# Antibody substitutions against a Vibrio AlpA family protein

The starting design is an antibody Fv on an AlpA family phage regulatory protein from Vibrio. Its heavy chain covers a cluster of target phenylalanines, while its light chain meets an acidic patch and the C-terminal region. Every structure and binding effect here is computed, not measured.

Target: MTDKNSKNTSLKHLPRTNPLLIRRKEIIELFGRSGSFVDSFIKKQEDFPKQVSYGCYSRKEVEEWLKNKGFL

Starting design: VH: QVQLQQSGAEVKKPGESLKISCEASGYGSKVKNFGWVRQMPGKGLEWMGIISLVLDLSRYSPPFQGQVTITADRSITTAYLEWSSLKASDTAMYYCARGLFDLGGVILDPWGQGTLVTVSS VL: DIQMTQSPDSLAVSLGERATINCESSQTLFSSRVGKSSLAWYQQKPGQPPKLLISWASTRASGVPDRFSGSGSGTSFTLTISSLQAEDVAVYYCQQYLKTPYTFGQGTRLEIK

This is the structural model for those sequences.
Amino acid sequence: MTDKNSKNTSLKHLPRTNPLLIRRKEIIELFGRSGSFVDSFIKKQEDFPKQVSYGCYSRKEVEEWLKNKGFL
Amino acid sequence: QVQLQQSGAEVKKPGESLKISCEASGYGSKVKNFGWVRQMPGKGLEWMGIISLVLDLSRYSPPFQGQVTITADRSITTAYLEWSSLKASDTAMYYCARGLFDLGGVILDPWGQGTLVTVSS
Amino acid sequence: DIQMTQSPDSLAVSLGERATINCESSQTLFSSRVGKSSLAWYQQKPGQPPKLLISWASTRASGVPDRFSGSGSGTSFTLTISSLQAEDVAVYYCQQYLKTPYTFGQGTRLEIK
């Protein structure tokens, strides 16, 4: 069975990114700035979500932080 | 010490446009965020919004979204508050303030002297 | 939106006496990431712009006299002036900065009795 379109017709859009996690690279893309700029900006935010592992954050917490600060 | 100098008082008619300014000096190149606060005659303080010069991004309180435009010129460390069409209900004192960087500019210190805007026929 | 309610709306206090101003938020202002409440106090003297007094509920801003203190956590906060001076006549505002819009309380007018 090779009908890949029937599986995809029930899905409107799948994100290319992890729905639970966001990496430093994606945060850089979100801000549209250099990596060093984003690192410096995040470091100065006392209440920014903590990493769940090196360079990796909870997507939910980052998005909530952005909403609470009015960036979203 | 950072000092904020606002443009002078304005007397306008309904329907006119207006752009008021807030210029930072002293440590002017160090100012990263400007907030705007409205105080209607005899009333309290209303948070209008803030602009990040670093992110080049403005954020507004819902009542002001689409009603005013907050912009800045990073080269002269100046923020602006602009109306395309003033209403009599826009009569108020307008303060700018530096937003402290470490919280995305949400704590306001110091404040400018205020710009009184009067809109009447 | 987080609503901020101050009490009383006005009060008169004798020189040298203690003044107490309360602020209540409709939601907790505690930030678990910081371990502090996201609340500021501002003073607006007659004819002047507001001035920051207190951040993080209890941290005095630079140059603010020791007679000003802030306390509280969660949803209930207090500004105390331990010995009122004539120059303390002002309207006092609390502000939350946990979630946009960063709303102010309605203000408390403080006068000399």

H: and L: mark the antibody's heavy and light chains, each numbered sequentially; unprefixed residues are the target's. Each step modifies the incumbent, the best design so far, and is compared with it.

## Step 1

Problem: In CDR-H2, H:Arg59 hydrogen-bonds to the Lys69 backbone and contacts Gly70 and Phe71. H:Phe101 (CDR-H3) rests on Lys44, and L:Thr100 (CDR-L3) meets Asn68 and Lys69. What does H:Arg59Leu/H:Phe101Tyr/L:Thr100Ser do?

Solution: Predicted affinity is lower, and the incumbent stays. No reliable pose emerges. Leucine cannot make arginine's side-chain hydrogen bond, which may contribute.

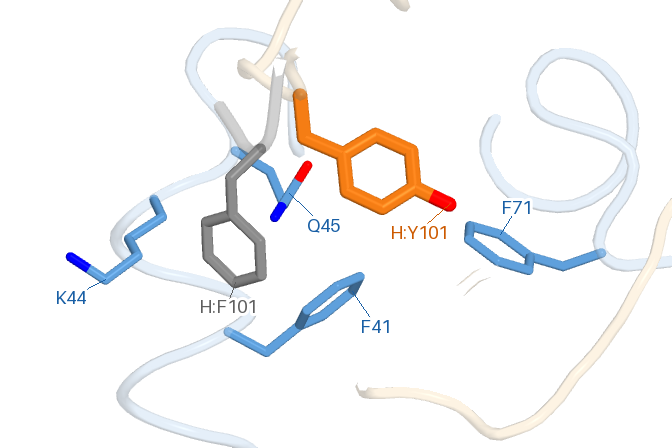
H:Phe101Tyr near Phe41, Lys44 and Gln45, with the old side chain gray, the new one orange and the target blue. These views use one predicted model apiece and draw its polar contacts as dashes; the text goes by what most predictions agree on, which may be fewer bonds.

## Step 2

Problem: L:Arg33 (CDR-L1) lies against Asp47 and Pro49 and forms a salt bridge with Glu61. How does L:Arg33Asp fare?

Solution: The prediction is about the same, so the incumbent remains. The variant's placement is uncertain, and the contacts do not explain why reversing this charge costs so little.

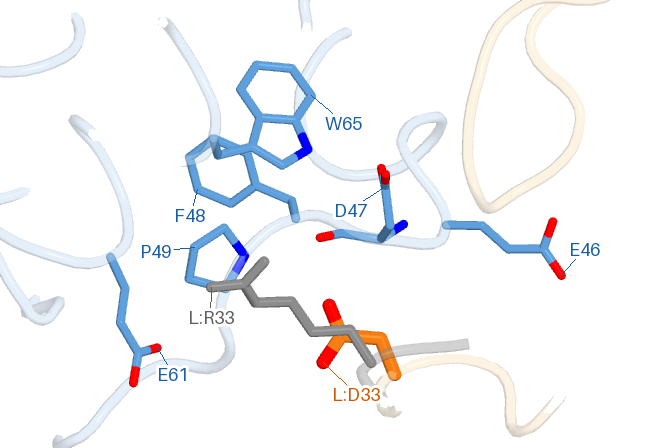
L:Arg33Asp near Asp47, Pro49 and Glu61.

## Step 3

Problem: H:Gly28 (CDR-H1) has no steady contact, H:Phe101 rests on Lys44, and H:Leu103 (CDR-H3) grazes Gln45 and Lys69. What follows from H:Gly28Asn/H:Phe101Tyr/H:Leu103Arg?

Solution: The variant is a poorer predicted binder and is dropped. Without a dependable pose, the cause stays open.

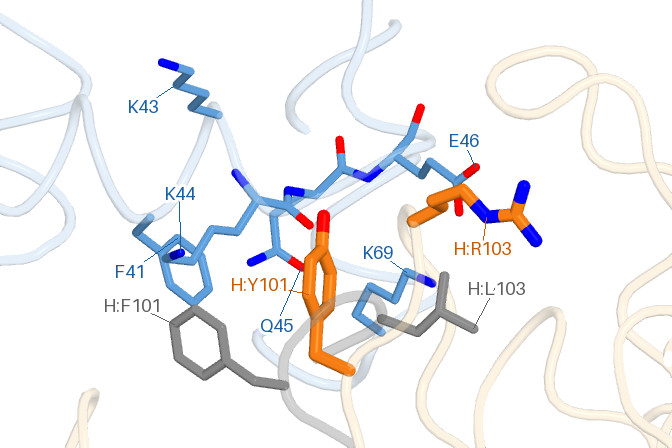
H:Phe101Tyr/H:Leu103Arg near Lys44, Gln45, Glu46 and Lys69.

## Step 4

Problem: L:Leu98 (CDR-L3) only brushes Asn68. What does L:Leu98Gln change?

Solution: Predicted affinity is essentially unchanged, and the incumbent stays. The pose shifts and H:Asp102 reaches Lys44, but glutamine also just brushes Asn68, suggesting a peripheral position.

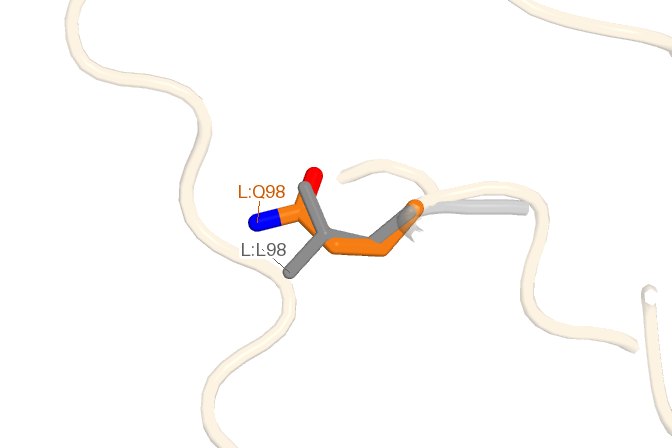
L:Leu98Gln, with no target residue close enough to draw.

## Step 5

Problem: In CDR-H2, H:Val54 touches Phe37, H:Leu55 nestles among Phe31, Phe41 and Phe71, and H:Asp56 skims Arg33. How does H:Val54Phe/H:Leu55Tyr/H:Asp56Asn compare?

Solution: It is predicted to bind more weakly and is set aside. No clear pose forms. The rings may crowd the phenylalanines, and asparagine removes a negative charge near Arg33.

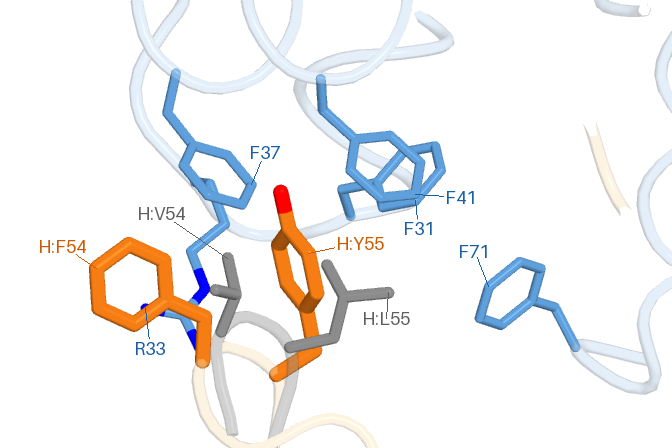
H:Val54Phe/H:Leu55Tyr near Phe31, Phe37, Phe41 and Phe71.

## Step 6

Problem: At those same positions, facing the phenylalanines and Arg33, what does H:Val54Trp/H:Leu55Trp/H:Asp56Tyr do?

Solution: It comes out behind in the prediction, again without a trustworthy pose, and is discarded. Both attempts suggest that this loop suits compact side chains, though neither isolates a position.

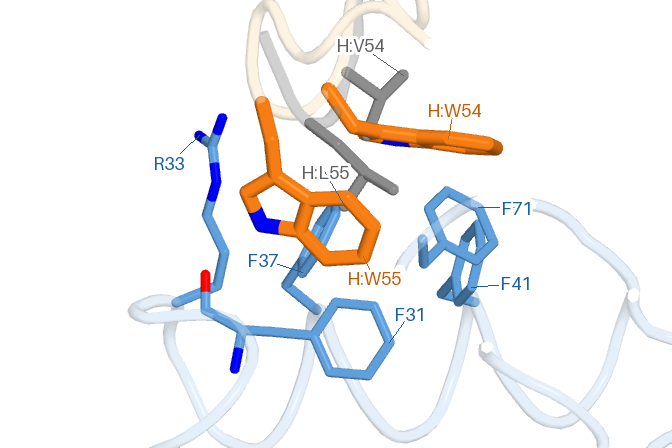
H:Val54Trp/H:Leu55Trp near Phe31, Phe37, Phe41 and Phe71.

## Step 7

Problem: L:Phe30 (CDR-L1) makes no lasting target contact. What is the effect of L:Phe30Leu?

Solution: Predicted affinity increases, making this the incumbent. Leucine makes no lasting contact either, but the pose shifts: the H:Phe101 backbone hydrogen-bonds to Gln45, and L:Arg33 to the Asp47 backbone. The benefit seems indirect, perhaps through how the loop settles.

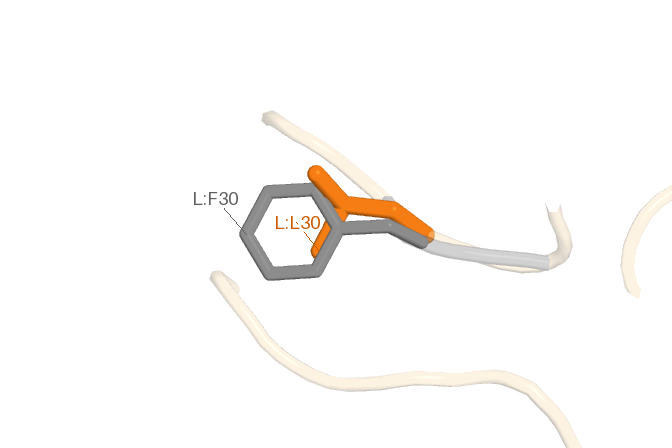
L:Phe30Leu, with no target residue within drawing range.

## Step 8

Problem: H:Asn33 (CDR-H1) and H:Ser52 (CDR-H2) lack steady contacts, and H:Leu103 grazes Gln45 and Lys69. How does H:Asn33Glu/H:Ser52Thr/H:Leu103Arg fare?

Solution: It is predicted to bind more tightly, and all three substitutions carry forward. H:Thr52 packs against Phe41, H:Glu33 brushes that ring, and H:Arg103 meets Glu46. The H:Gly104 backbone gains a hydrogen bond to Lys69. Meanwhile, H:Phe101 loses its hold on Lys44 and Gln45, H:Val54 loses a backbone bond to Arg33, and H:Lys32 nears the like-charged Lys44. Threonine's extra methyl plausibly helps, but credit cannot be separated.

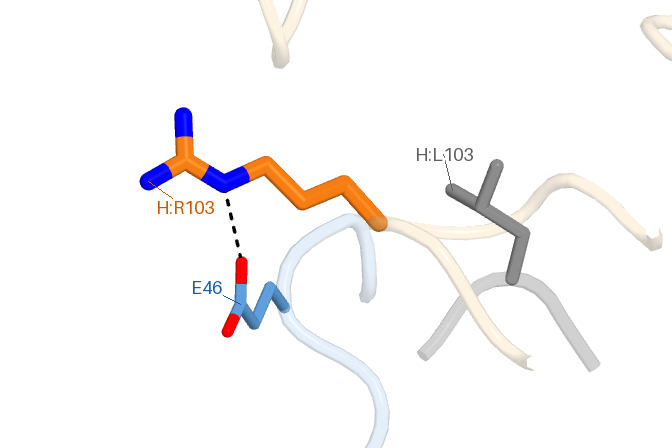
H:Leu103Arg near Glu46.

## Step 9

Problem: H:Glu33 brushes Phe41, while the backbones of H:Asp56 and H:Gly104 (CDR-H3) hydrogen-bond to Arg33 and Lys69, respectively. What does H:Glu33Arg/H:Asp56Ser/H:Gly104Phe do?

Solution: Predicted affinity is much lower, and the incumbent stays. The pose is unresolved. Lost negative charge near basic target residues and added bulk in CDR-H3 are both possible causes.

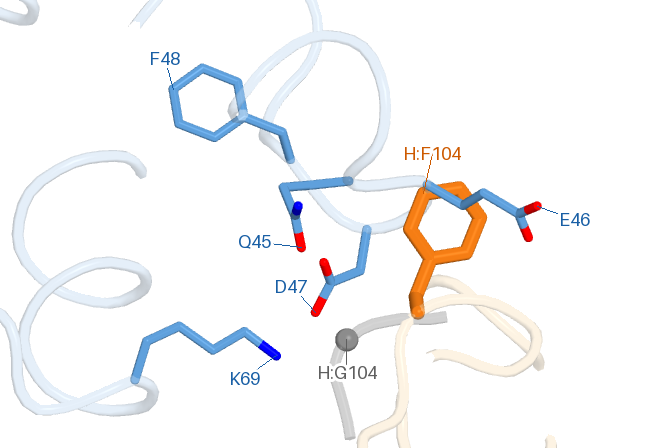
H:Gly104Phe near Glu46, Asp47 and Lys69.

## Step 10

Problem: H:Arg103 lies against Glu46. What happens with H:Arg103Thr?

Solution: This is a better predicted binder and becomes the incumbent. Threonine has no steady contact, but H:Leu55 gains packing against Phe37. The Glu46 contact appears dispensable, and the improvement may be indirect.

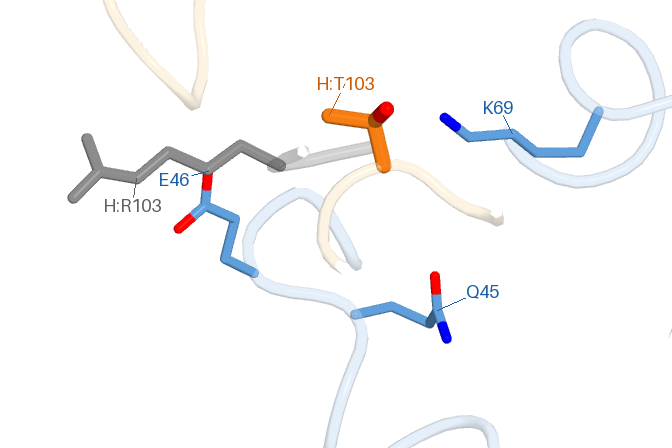
H:Arg103Thr near Gln45, Glu46 and Lys69.

## Step 11

Problem: H:Phe101 now only skims Gln45, while H:Thr103 and L:Lys36 (CDR-L1) lack steady contacts. How does H:Phe101Tyr/H:Thr103Arg/L:Lys36Gly compare?

Solution: It comes out far ahead in the prediction and takes over as incumbent. H:Tyr101 packs against Phe41, Lys44 and Gln45; H:Arg103 merely grazes Glu46 and Asp47, and L:Gly36 stays clear. A hydrogen bond to the Asn68 backbone passes from L:Tyr102 to L:Thr100, and the like-charge encounter between H:Lys32 and Lys44 eases. Tyrosine's polar-tipped ring plausibly suits this mixed surface. However, it also appears in the unsuccessful steps 1 and 3, so any benefit may depend on context.

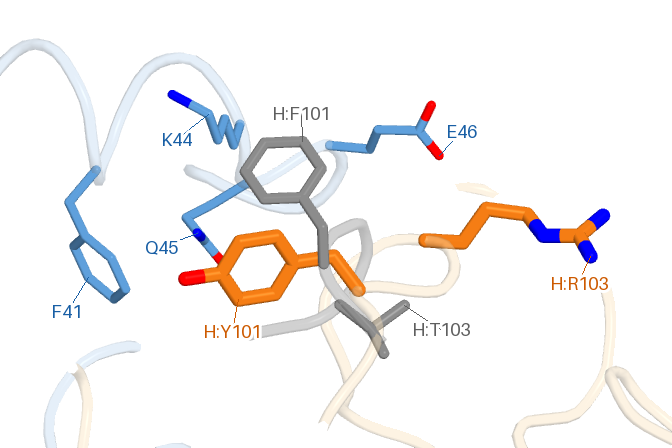
H:Phe101Tyr/H:Thr103Arg near Phe41, Lys44, Gln45 and Glu46.

## Step 12

Problem: H:Gly104 hydrogen-bonds to Lys69 through its backbone. What does H:Gly104Phe do alone?

Solution: Predicted affinity decreases sharply, so glycine stays. Phenylalanine preserves the bond and reaches Asp47, but H:Leu55 loses Phe37. The loop may need glycine's small size or flexibility.

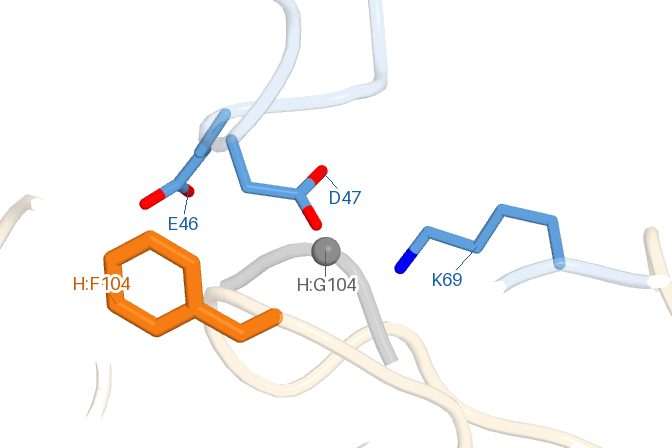
H:Gly104Phe near Glu46, Asp47 and Lys69.

## Step 13

Problem: H:Ser58 (CDR-H2) has no steady contact. H:Arg103 grazes Glu46 and Asp47, and L:Val34 (CDR-L1) packs against both. What follows from H:Ser58Asn/H:Arg103Lys/L:Val34His?

Solution: The variant is a far poorer predicted binder and is dropped. H:Asn58 stays clear, the H:Lys103 backbone bonds to Glu46, and L:His34 retains only Glu46. L:Arg33 trades its Asp47 hydrogen bond and Pro49 packing for Phe48 and Lys50, while H:Tyr101 loses Phe41. These rearrangements may outweigh the new bonds.

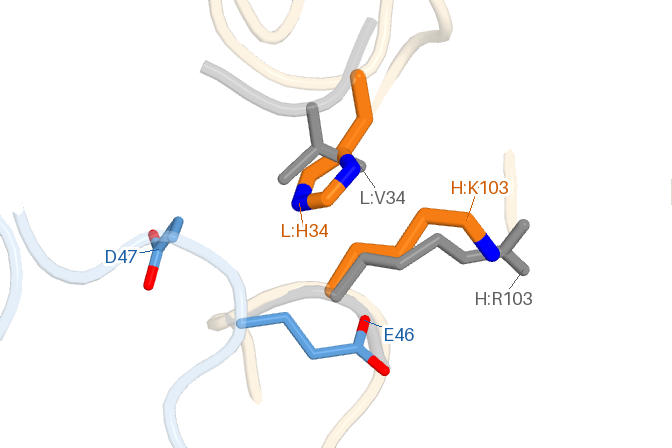
H:Arg103Lys/L:Val34His near Glu46 and Asp47.

## Step 14

Problem: H:Arg59 engages Lys69, Gly70 and Phe71; L:Arg33 engages Asp47, Pro49 and Glu61; L:Leu98 brushes Asn68 and Lys69. How does H:Arg59Trp/L:Arg33Leu/L:Leu98Ala fare?

Solution: It is predicted to bind much more weakly, leaving the incumbent in place. No credible pose results. Replacing both arginines with hydrophobic residues probably sacrifices their hydrogen bonds and the salt bridge.

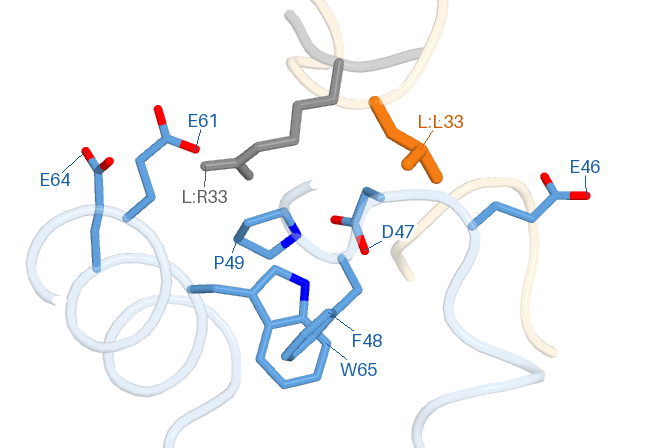
L:Arg33Leu near Asp47, Pro49 and Glu61.

## Step 15

Problem: H:Leu57 (CDR-H2) contacts Arg33 and Phe71, while H:Arg59 and H:Gly104 both hydrogen-bond to Lys69. What does H:Leu57Val/H:Arg59Pro/H:Gly104Ser do?

Solution: It comes out far behind in the prediction and is not kept. H:Val57 retains only Phe71, and H:Pro59 only Gly70. H:Ser104 keeps its backbone bond and touches Asp47, and H:Tyr101 gains bonds to the Glu46 and Asp47 backbones. But H:Thr52 loses Phe41, H:Leu55 loses Val38, and H:Lys32 swaps packing on Lys44 for a like-charge encounter. A loosened CDR-H2 grip is one likely cause.

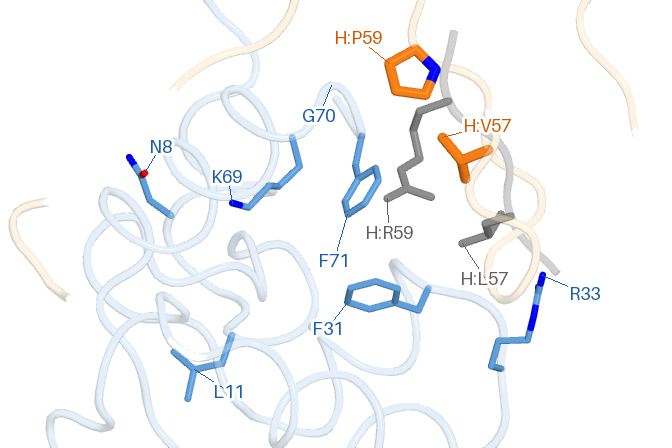
H:Leu57Val/H:Arg59Pro near Arg33, Lys69, Gly70 and Phe71.

## Step 16

Problem: L:Arg33 hydrogen-bonds to the Asp47 backbone, packs against Asp47 and Pro49, and pairs with Glu61. What does L:Arg33Asp do in this incumbent?

Solution: Predicted affinity falls steeply, so arginine stays. The pose is uncertain, but the acidic patch would probably repel aspartate. The same substitution is roughly neutral in step 2, so this arginine may matter more once the surrounding interface has improved.

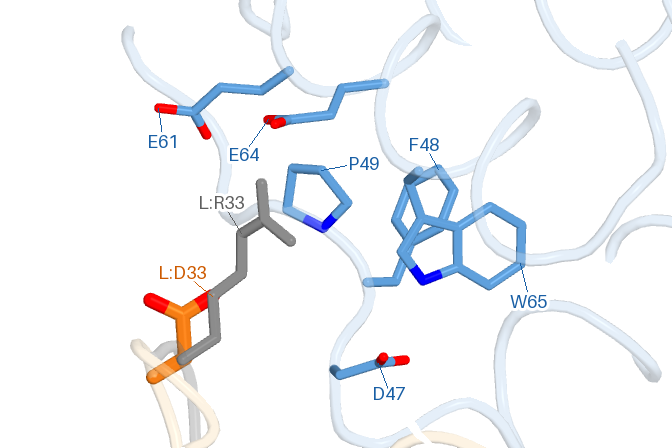
L:Arg33Asp near Asp47, Pro49, Glu61 and Glu64.

## What the target wants

The best design comes from step 11 and carries H:Asn33Glu/H:Ser52Thr/H:Phe101Tyr/H:Leu103Arg/L:Phe30Leu/L:Lys36Gly. Its predicted affinity is far higher than the starting design's, and its interface is confidently modelled.

Final design: VH: QVQLQQSGAEVKKPGESLKISCEASGYGSKVKEFGWVRQMPGKGLEWMGIITLVLDLSRYSPPFQGQVTITADRSITTAYLEWSSLKASDTAMYYCARGLYDRGGVILDPWGQGTLVTVSS VL: DIQMTQSPDSLAVSLGERATINCESSQTLLSSRVGGSSLAWYQQKPGQPPKLLISWASTRASGVPDRFSGSGSGTSFTLTISSLQAEDVAVYYCQQYLKTPYTFGQGTRLEIK

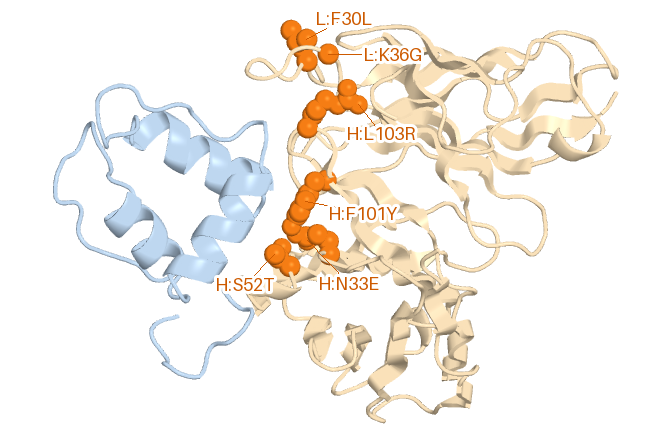
The final complex, with the target pale blue, the binder pale orange and side chains that differ from the start as orange spheres.

The predictions favor compact, largely hydrophobic side chains against Phe31, Phe37, Val38, Phe41 and Phe71: H:Thr52, H:Val54, H:Leu55 and H:Leu57. Beside them, H:Tyr101 supplies a ring spanning Phe41, Lys44 and Gln45.

At the acidic patch, they favor positive L:Arg33 toward Asp47 and Glu61, with small L:Val34 against Glu46 and Asp47. Near the C-terminus, they favor hydrogen bonding: H:Arg59 to the Lys69 backbone, L:Thr100 to the Asn68 and Gly70 backbones, and the H:Gly104 backbone to Lys69.

The clearest predicted penalties come from phenylalanine at H:104 and, in the improved interface, aspartate at L:33. Large aromatics at H:54 to H:56 and replacements of H:Arg59 also look best avoided, though that evidence comes only from combined substitutions.